Variants of a minibinder against a prophage terminase ATPase subunit

The target is the putative terminase ATPase subunit of prophage MuMc02, from Hyphomicrobiales, or possibly one domain of it: MLIAHDFARAVDPVLMATDCGITPDPWQAELLRLNPKRALLLCSRQSGKTTVTALMALHRAIYETGALVVIVSPSNRQSGEMLRQIKKLHGSLKGAPELVGDAVLKVELANGSRIIALPGTEKTIRGIAGVSLVIIDEASRVDDELLAAVRPMLATRADGSLIALTTPAGKRGFFYEAWHSDDQTWHRVRVAASDCPRISKEFLADELRSLGPARYSEEYELAFVDDAASAFPTAVIERAFTTEVEPLWA

The starting binder has 65 residues: FPEFNDDWTDDEILEYGKEFFLYFVEETKKNGGKRDHNFDYSPVFKLTQENKEKFLEYVFEYEKQ

Folding the sequences together gives this model.
């Protein structure tokens, strides 16, 4: 690898992605180059949202010495999957800092950067400060308790970044409220399955049959449906908006 | 290597980036062709998209020489 090429990766994260064997979709390339401080990714299954955010995490860890990247998912297993993908991308990349720590839920690079996954077994979550990047994967499904534990990291630095990604899961929670707010500091990206040329119509037809209409609408059409929350303060909801037929579950 | 100045224009930042790249090349050659993973890449992170394109053209033209 040429010396100039390694330097160019720092400037253009898309070049790093290509060196990892990933050809980013146009929306992925745009996101990588924009590198927003606060982003909400409302993206379907199979859109590549996890891949692009894994690349963002890896790029931050490689090119910001001593960076701390925190990955939040609904479960240890899901956090471990994101971290496994990051390790795979790292292994495909010539000239990257070596892995000096390599565990299921934690990676450390020779430049002092760390990538840690939550929920984990770490008791240090309460003492985590100076976070360069927080990635919240499946943000619509992350427990409120875990989000509360991460909240101080979101508030404590001017230079830190937050990327949340999910398919919908009801009309509630952090992601839903942020997505529909008028807070203009969020960079919002919406990629439905129909926006993804790599997803065949035949695959989508099979998924519709397998998942049924409600789950397919959530996972591939990005619909926020109110199926699990219809029991919440029924009297109040029935008074105002129950004159419109509330589907039992869409 | 000289410190980054937050008051620089885009053109000054671009020239600083080119000088930093040349310094990086010389330091890497002195290190037997292995990059120092602790290099501070911050000078290039402040480039506009247009200046990033100009910078990358410079970098790749340098390698052709």
């Amino acid at each position: 690898m040429l010396i100039a090429h390694d330097f160019a990766r720092a400037v253009d994260p898309v070049l790093m992605a290509t060196d990892c064997g990933i050809t980013p979709d146009p929306w992925q390339a745009e996101l990588l180059r924009l590198n927003p401080k606060r982003a909400l990714l409302l993206c379907s299954r199979q859109s590549g949202k996890t891949t692009v955010t894994a690349l963002m995490a890896l790029h931050r860890a490689i090119y910001e010495t001593g960076a701390l990247v925190v990955i939040v998912s609904p479960s240890n297993r899901q956090s471990g999957e994101m971290l496994r993908q990051i390790k795979k991308l790292h292994g495909s990349l010539k000239g990257a800092p070596e892995l000096v720590g390599d565990a299921v839920l934690k990676v450390e690079l020779a430049n002092g950067s760390r990538i840690i996954a939550l929920p984990g077994t770490e008791k240090t979550i309460r003492g985590i400060a100076g976070v360069s990047l927080v990635i919240i994967d499946e943000a619509s499904r992350v427990d409120d308790e875990l989000l509360a534990a991460v909240r101080p990291m979101l508030a404590t630095r001017a230079d830190g970044s937050l990327i949340a990604l999910t398919t919908p899961a009801g009309k509630r929670g952090f992601f839903y409220e942020a997505w529909h707010s008028d807070d203009q500091t969020w960079h919002r990206v919406r990629v439905a399955a129909s926006d993804c040329p790599r997803i065949s119509k035949e695959f989508l037809a099979d998924e519709l049959r397998s998942l049924g209409p409600a789950r397919y609408s959530e996972e591939y059409e990005l619909a926020f449906v109110d199926d699990a929350a219809s029991a919440f303060p029924t009297a109040v909801i029935e008074r105002a908006f129950t004159t419109e037929v509330e589907p039992l579950w869409a | 290597f000289p410190e980054f100045n937050d008051d620089w224009t885009d053109d000054e930042i671009l020239e600083y980036g080119k000088e930093f790249f040349l310094y990086f090349v010389e330091e890497t050659k002195k290190n037997g062709g292995k990059r120092d993973h602790n290099f501070d890449y911050s000078p290039v992170f402040k480039l506009t998209q247009e200046n990033k394109e100009k910078f990358l053209e410079y970098v790749f033209e340098y390698e052709k020489q």

The site is a largely helical surface near the target's N terminus. Target Phe7 lies at its centre, surrounded by binder Phe20, Phe21 and Phe24 from helix 1, Tyr41 and Val44 from helix 2, and Phe55 from helix 3. Helix 3 also covers target Ala4, Ala8 and Val11, helix 2 reaches target Tyr63, and Arg35 in a binder loop forms a salt bridge with target Asp6. All structures and outcomes here are computed predictions, and binding has not been measured.

Each trial is compared with the baseline, the best design up to that point. Mutations are always in the binder and carry forward only where stated.

Trial 1 changes lysine 52 to glutamate and phenylalanine 55 to tryptophan, both in helix 3, and scores below the baseline. Both positions still touch target Val11, and Trp55 stays against target Phe7. The reversed charge or the larger ring could be responsible, but the contacts do not distinguish them.

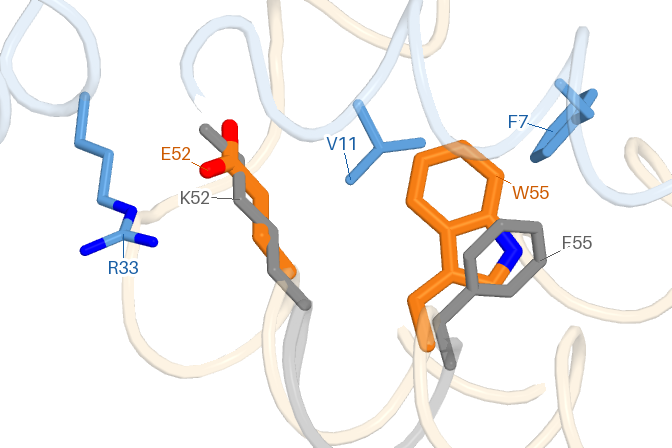
Lysine 52 to glutamate and phenylalanine 55 to tryptophan, with old side chains gray, new ones orange, and target Phe7, Val11 and Arg33 blue. Each close-up shows one of several predicted models, with close polar atoms joined by dashes; the description keeps to bonds found in a majority of the models.

In trial 2, lysine 52 to methionine scores about level with the baseline. The uncharged side chain keeps lysine's contact with target Val11 and extends to target Asp12 and Arg33. Neither the positive charge nor the wider reach appears to matter much.

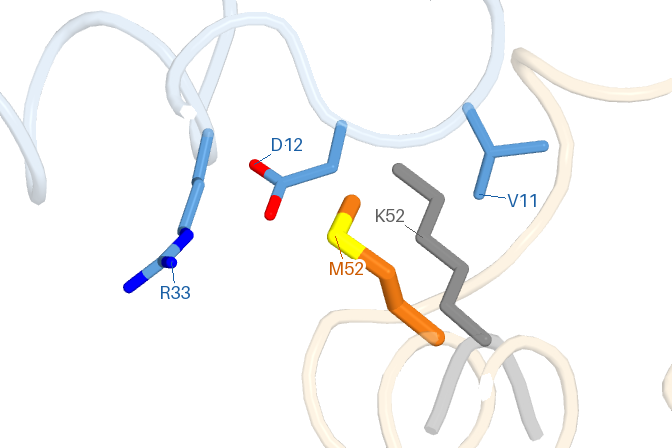
Lysine 52 to methionine, with target Val11, Asp12 and Arg33.

Leucine 56 to asparagine, in trial 3, scores below the baseline. From helix 3, Leu56 rests against target Ala8, Val11 and Asp12, whereas asparagine only grazes them, and binder Glu63 loses target Leu2. A polar amide is probably a poor cover for this mostly nonpolar patch.

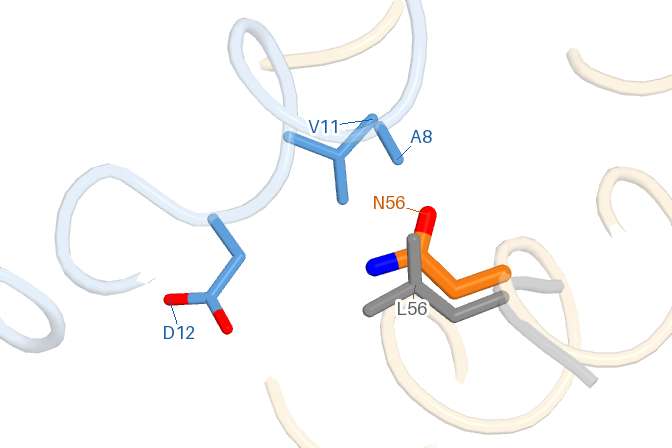
Leucine 56 to asparagine, with target Ala8, Val11 and Asp12.

Trial 4, phenylalanine 45 to isoleucine in helix 2, makes little difference. Either side chain lies against target Tyr63, suggesting that this contact does not require an aromatic ring. Elsewhere, binder Glu63 trades target Leu2 for Met1, and binder Arg35 loses its hydrogen bond to the backbone of target Gly95.

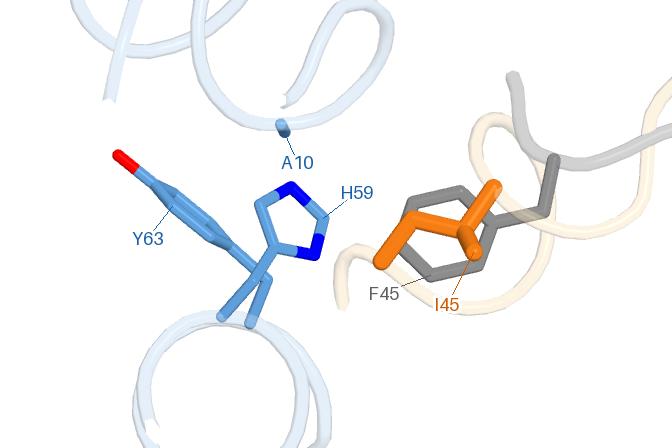
Phenylalanine 45 to isoleucine, with target Ala10, His59 and Tyr63.

With histidine 37 to tyrosine, trial 5 scores on a par with the baseline. This position lies in the loop between binder helices 1 and 2. One ring replaces another against target Pro97, and no new contact forms.

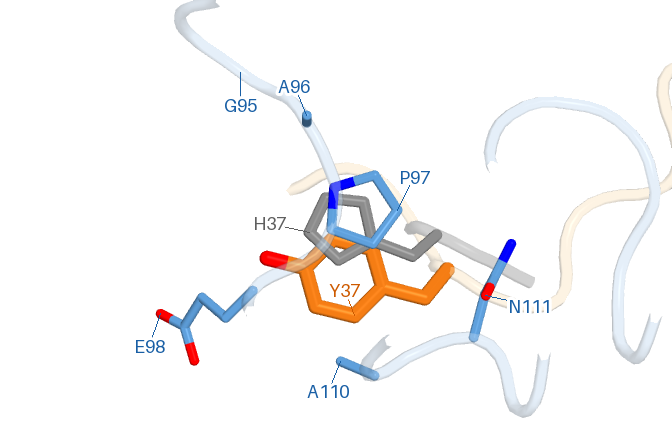
Histidine 37 to tyrosine, with target Gly95 through Glu98, Ala110 and Asn111.

With histidine 37 to aspartate, trial 6 scores above the baseline and replaces it. Asp37 keeps target Pro97 and adds target Ala110. The backbone of binder Phe39 gains a hydrogen bond to target Thr65, while binder Arg35 loses its packing against target Asp6. The short, negatively charged side chain may let the binder loop settle better against the target's loops.

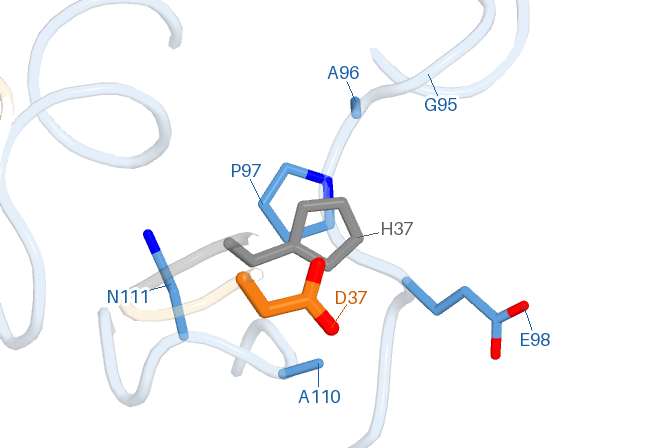
Histidine 37 to aspartate, with target Gly95 through Glu98, Ala110 and Asn111.

Trial 7 changes phenylalanine 21 to valine in helix 1 and roughly matches the new baseline. Valine retains target Phe7 but gives up target Ala4, which binder Val25 now touches. Binder Phe39 reaches target Phe7 and binder Tyr41 hydrogen bonds to target Asp6, while contacts with target Gly95 and Pro97 lapse. Neighbouring residues seem to compensate for the missing ring.

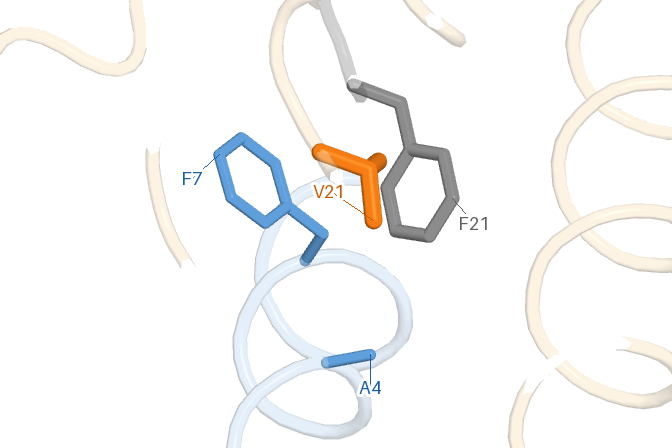
Phenylalanine 21 to valine, with target Ala4 and Phe7.

Trial 8 pairs aspartate 37 to phenylalanine with valine 44 to lysine and scores below the baseline. Phe37 keeps target Pro97 but exchanges target Ala110 for Ala96. In helix 2, Val44 sits against target Phe7 and Val11, whereas Lys44 finds no lasting partner. A charge beside that hydrophobic patch is a plausible cost, although losing Asp37 may also contribute.

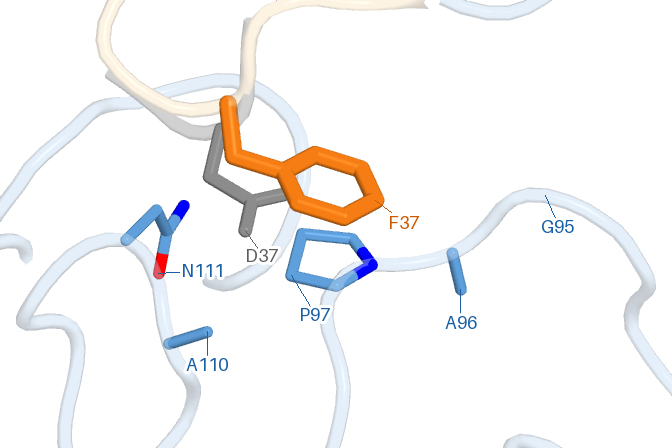
Aspartate 37 to phenylalanine, with target Gly95, Ala96, Pro97, Ala110 and Asn111.

Asparagine 38 to glutamate leaves trial 9 about even with the baseline. In the binder loop, Asn38 only brushes target Thr65, Ala110 and Asn111, and Glu38 brushes Thr65 alone. Contacts shift elsewhere, but such a loosely engaged position apparently tolerates a charge.

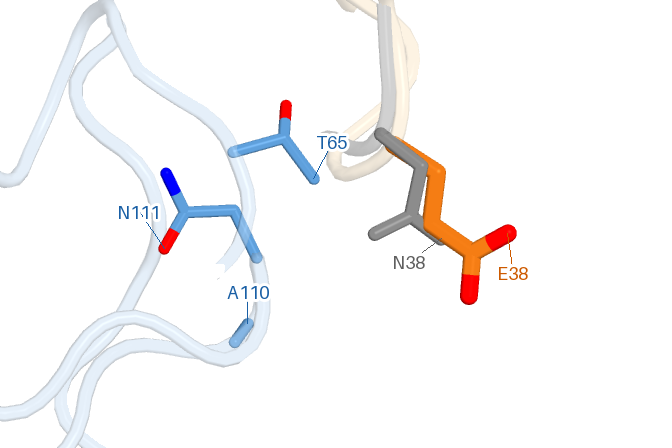
Asparagine 38 to glutamate, with target Thr65, Ala110 and Asn111.

Trial 10 combines phenylalanine 20 to valine with glutamate 63 to arginine and scores far below the baseline. Before the change, Phe20 in helix 1 meets target Phe7, and Glu63 in helix 3 meets target Leu2 and Ala4. The variant cannot be placed reliably on the target, so its contacts are unknown. Lost hydrophobic bulk, the charge reversal or both could be the cause.

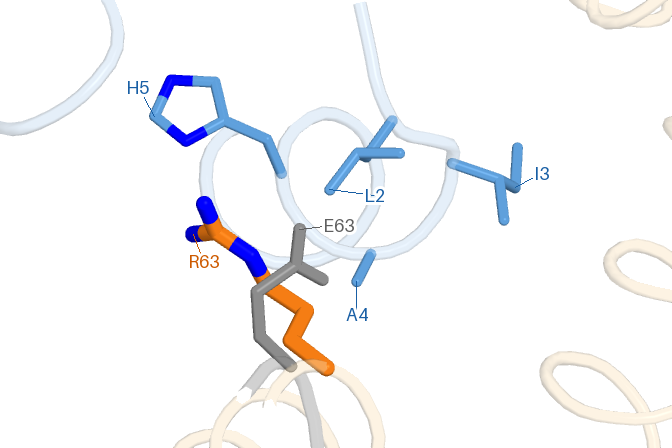
Glutamate 63 to arginine, with target Leu2, Ile3, Ala4 and His5.

Trial 11 combines isoleucine 13 to lysine with tyrosine 41 to leucine and scores far above the baseline, so both mutations carry forward. Position 13, in helix 1, has no persistent target contact in either form. Leu41 keeps tyrosine's contacts with target Phe7, Ala10 and Tyr63 and adds a hydrogen bond between its own backbone and that of Tyr63. Binder Arg35 leaves target Gly95 and Pro97 to lie against target Tyr63 and hydrogen bond to the backbone of target Ile62, while binder Asp40 bonds to the backbone of target Thr65. The smaller leucine may let helix 2 and the loop seat more closely, but its effect is not separated from that of Lys13.

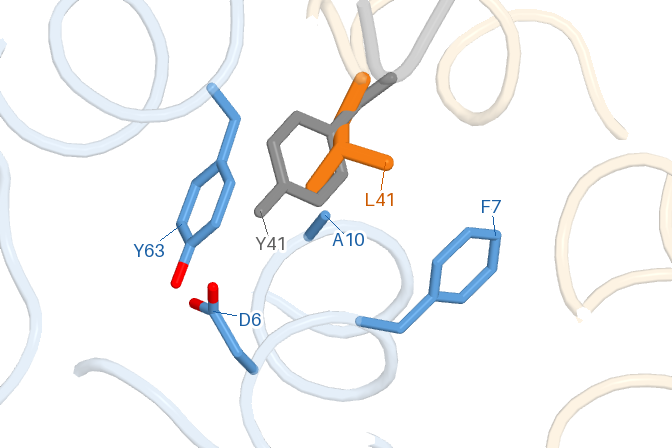
Tyrosine 41 to leucine, with target Asp6, Phe7, Ala10 and Tyr63.

In trial 12, aspartate 37 to isoleucine scores below the baseline. Asp37 now touches target Ala110 and Asn111, and isoleucine keeps both and adds target Pro97, so lost contacts do not explain the result. This loop position may prefer a small, charged side chain to a branched hydrophobic one.

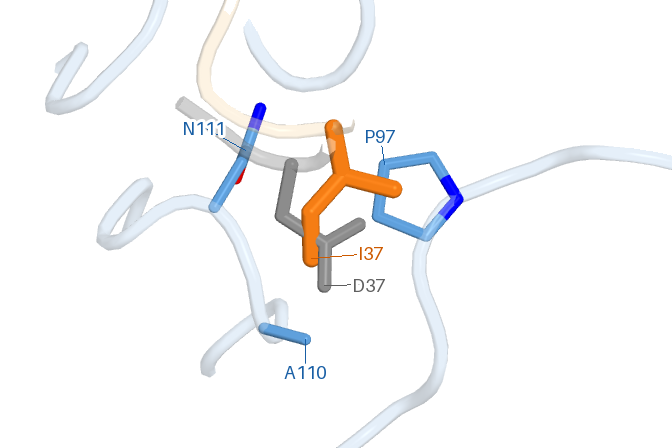
Aspartate 37 to isoleucine, with target Pro97, Ala110 and Asn111.

Phenylalanine 55 to leucine, in trial 13, scores above the baseline and is retained. Leu55 gives up target Val11 but stays on target Phe7. New contacts join binder Phe24 to target Asp6, binder Phe45 to target Arg60, and binder Val59 to target Phe7. Less bulk at this point in helix 3 probably lets the surrounding side chains close around the target.

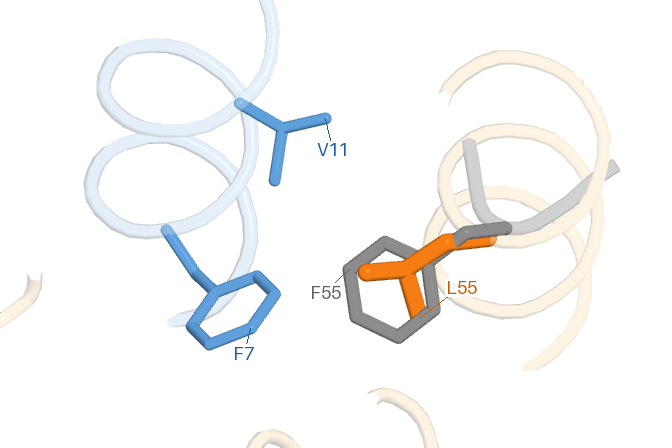
Phenylalanine 55 to leucine, with target Phe7 and Val11.

Trial 14 changes leucine 41 to asparagine and valine 59 to alanine, and scores far below the baseline. Asn41 holds none of leucine's contacts with target Phe7, Ala10 and Tyr63, including the backbone hydrogen bond. In helix 3, Ala59 scarcely reaches target Ala4 and Phe7, which valine covers. The binder loop also loses its contact with target Ala110 and a hydrogen bond to target Thr65. Both mutations remove hydrophobic surface from the centre of the site, a likely reason for the drop.

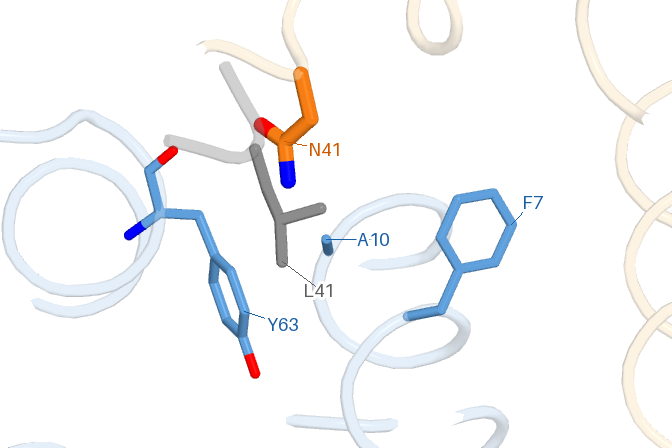
Leucine 41 to asparagine, with target Phe7, Ala10 and Tyr63.

Together, valine 44 to tryptophan and leucine 55 to phenylalanine score far below the baseline in trial 15. Trp44 keeps target Phe7 and Val11 but loses target Ala10. Phe55 regains target Val11, and the contacts gained in trial 13 disappear. Undoing that trial probably accounts for part of the decline, and two large rings may crowd the same patch despite new hydrogen bonds to the target backbone at His5 and Arg33.

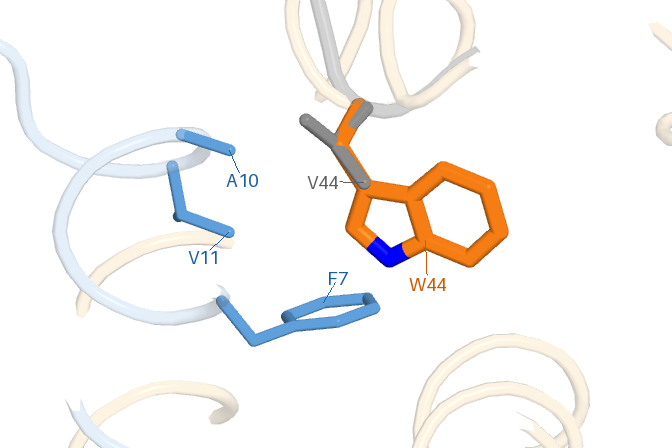
Valine 44 to tryptophan, with target Phe7, Ala10 and Val11.

Trial 16, serine 42 to lysine in helix 2, scores much the same as the baseline. Both residues touch target Glu64 and form a backbone hydrogen bond with target Tyr63. Lysine adds a salt bridge to target Asp159 but also approaches the positive charge of target Arg157, so attraction and repulsion may cancel.

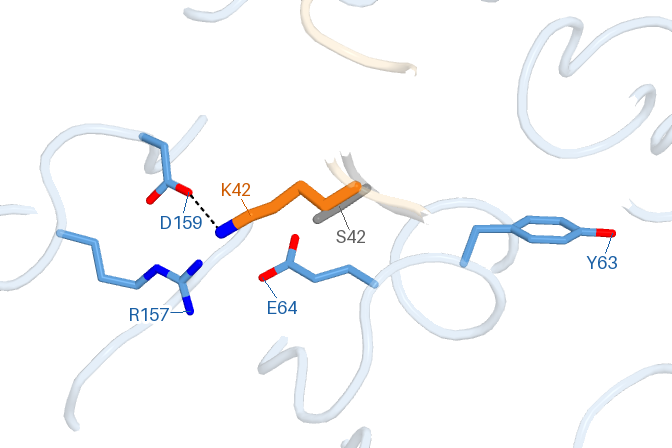
Serine 42 to lysine, with target Tyr63, Glu64, Arg157 and Asp159.

In trial 17, asparagine 38 to methionine and valine 59 to serine together score about level with the baseline. Met38 settles against target Asn111, where asparagine only skims target Thr65. Ser59 loses target Phe7 and hardly reaches target Ala4, and a few contacts lapse elsewhere. A gain may offset a loss, or neither position may matter much. Tolerance of a small residue at position 59 hints that Asn41 is the costlier mutation in trial 14.

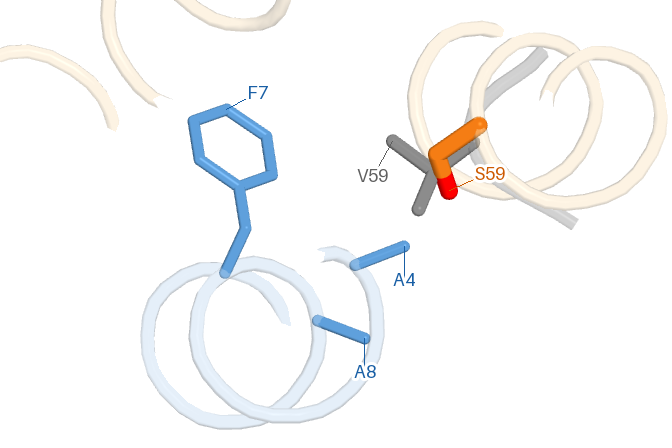
Valine 59 to serine, with target Ala4, Phe7 and Ala8.

Phenylalanine 39 to tyrosine, in trial 18, brings no appreciable change. Either ring makes only glancing contact with target Thr65 from the binder loop, and the added hydroxyl finds no target partner. Binder Phe24 loses target Asp6 at no evident cost.

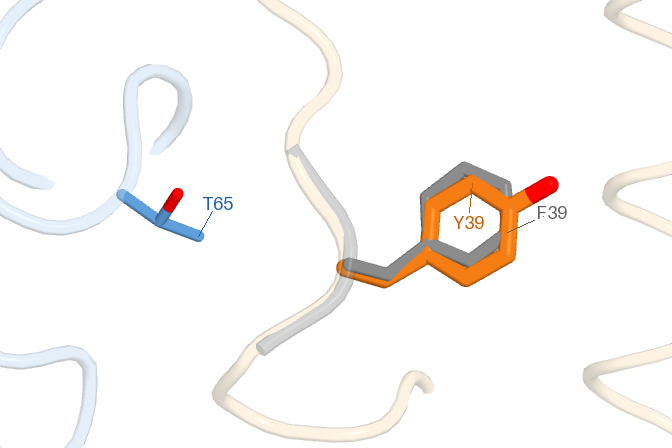
Phenylalanine 39 to tyrosine, with target Thr65.

The best design overall comes from trial 13 and carries isoleucine 13 to lysine, histidine 37 to aspartate, tyrosine 41 to leucine and phenylalanine 55 to leucine. It scores far above the start, and its interface is predicted with confidence.

Its sequence is: FPEFNDDWTDDEKLEYGKEFFLYFVEETKKNGGKRDDNFDLSPVFKLTQENKEKLLEYVFEYEKQ

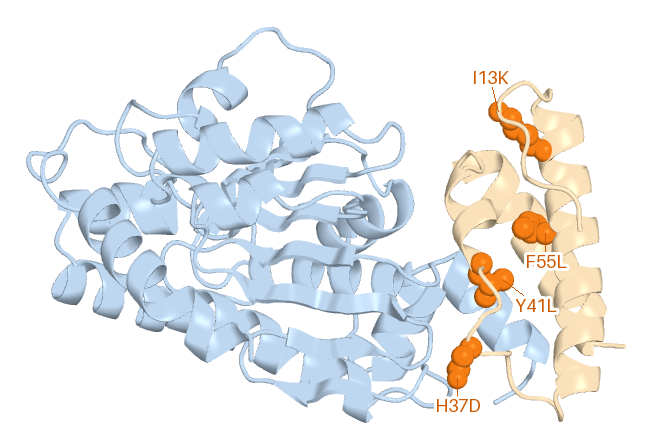
The final complex, with the target pale blue, the binder pale orange and side chains that differ from the start as orange spheres.

The predictions favor a close-fitting hydrophobic surface around target Phe7 and the neighbouring Ala4, Ala8, Ala10 and Val11. Binder Phe20, Phe21 and Phe24 supply its aromatic side, although valine serves at position 21. The other side does best with moderately sized aliphatic residues: leucine at binder positions 41, 55 and 56, and valine at 44. Single mutations support the choices at 55 and 56, while the evidence at 41 and 44 comes from paired changes. Either phenylalanine or isoleucine suits binder position 45, against target Tyr63.

At the edge of the site, the predictions favor aspartate at binder position 37. The best model also has a salt bridge from binder Arg35 to target Asp6, and hydrogen bonds from binder residues 35, 40, 41 and 42 to the target backbone at Ile62, Tyr63 and Thr65. Binder positions 38, 39, 42 and 52 tolerate some variation, but added contacts there bring no clear gain. The predictions disfavor designs with polar or charged side chains at binder positions 41, 44 or 56, bulky rings at 44 or 55, isoleucine at 37, or valine at 20 combined with arginine at 63.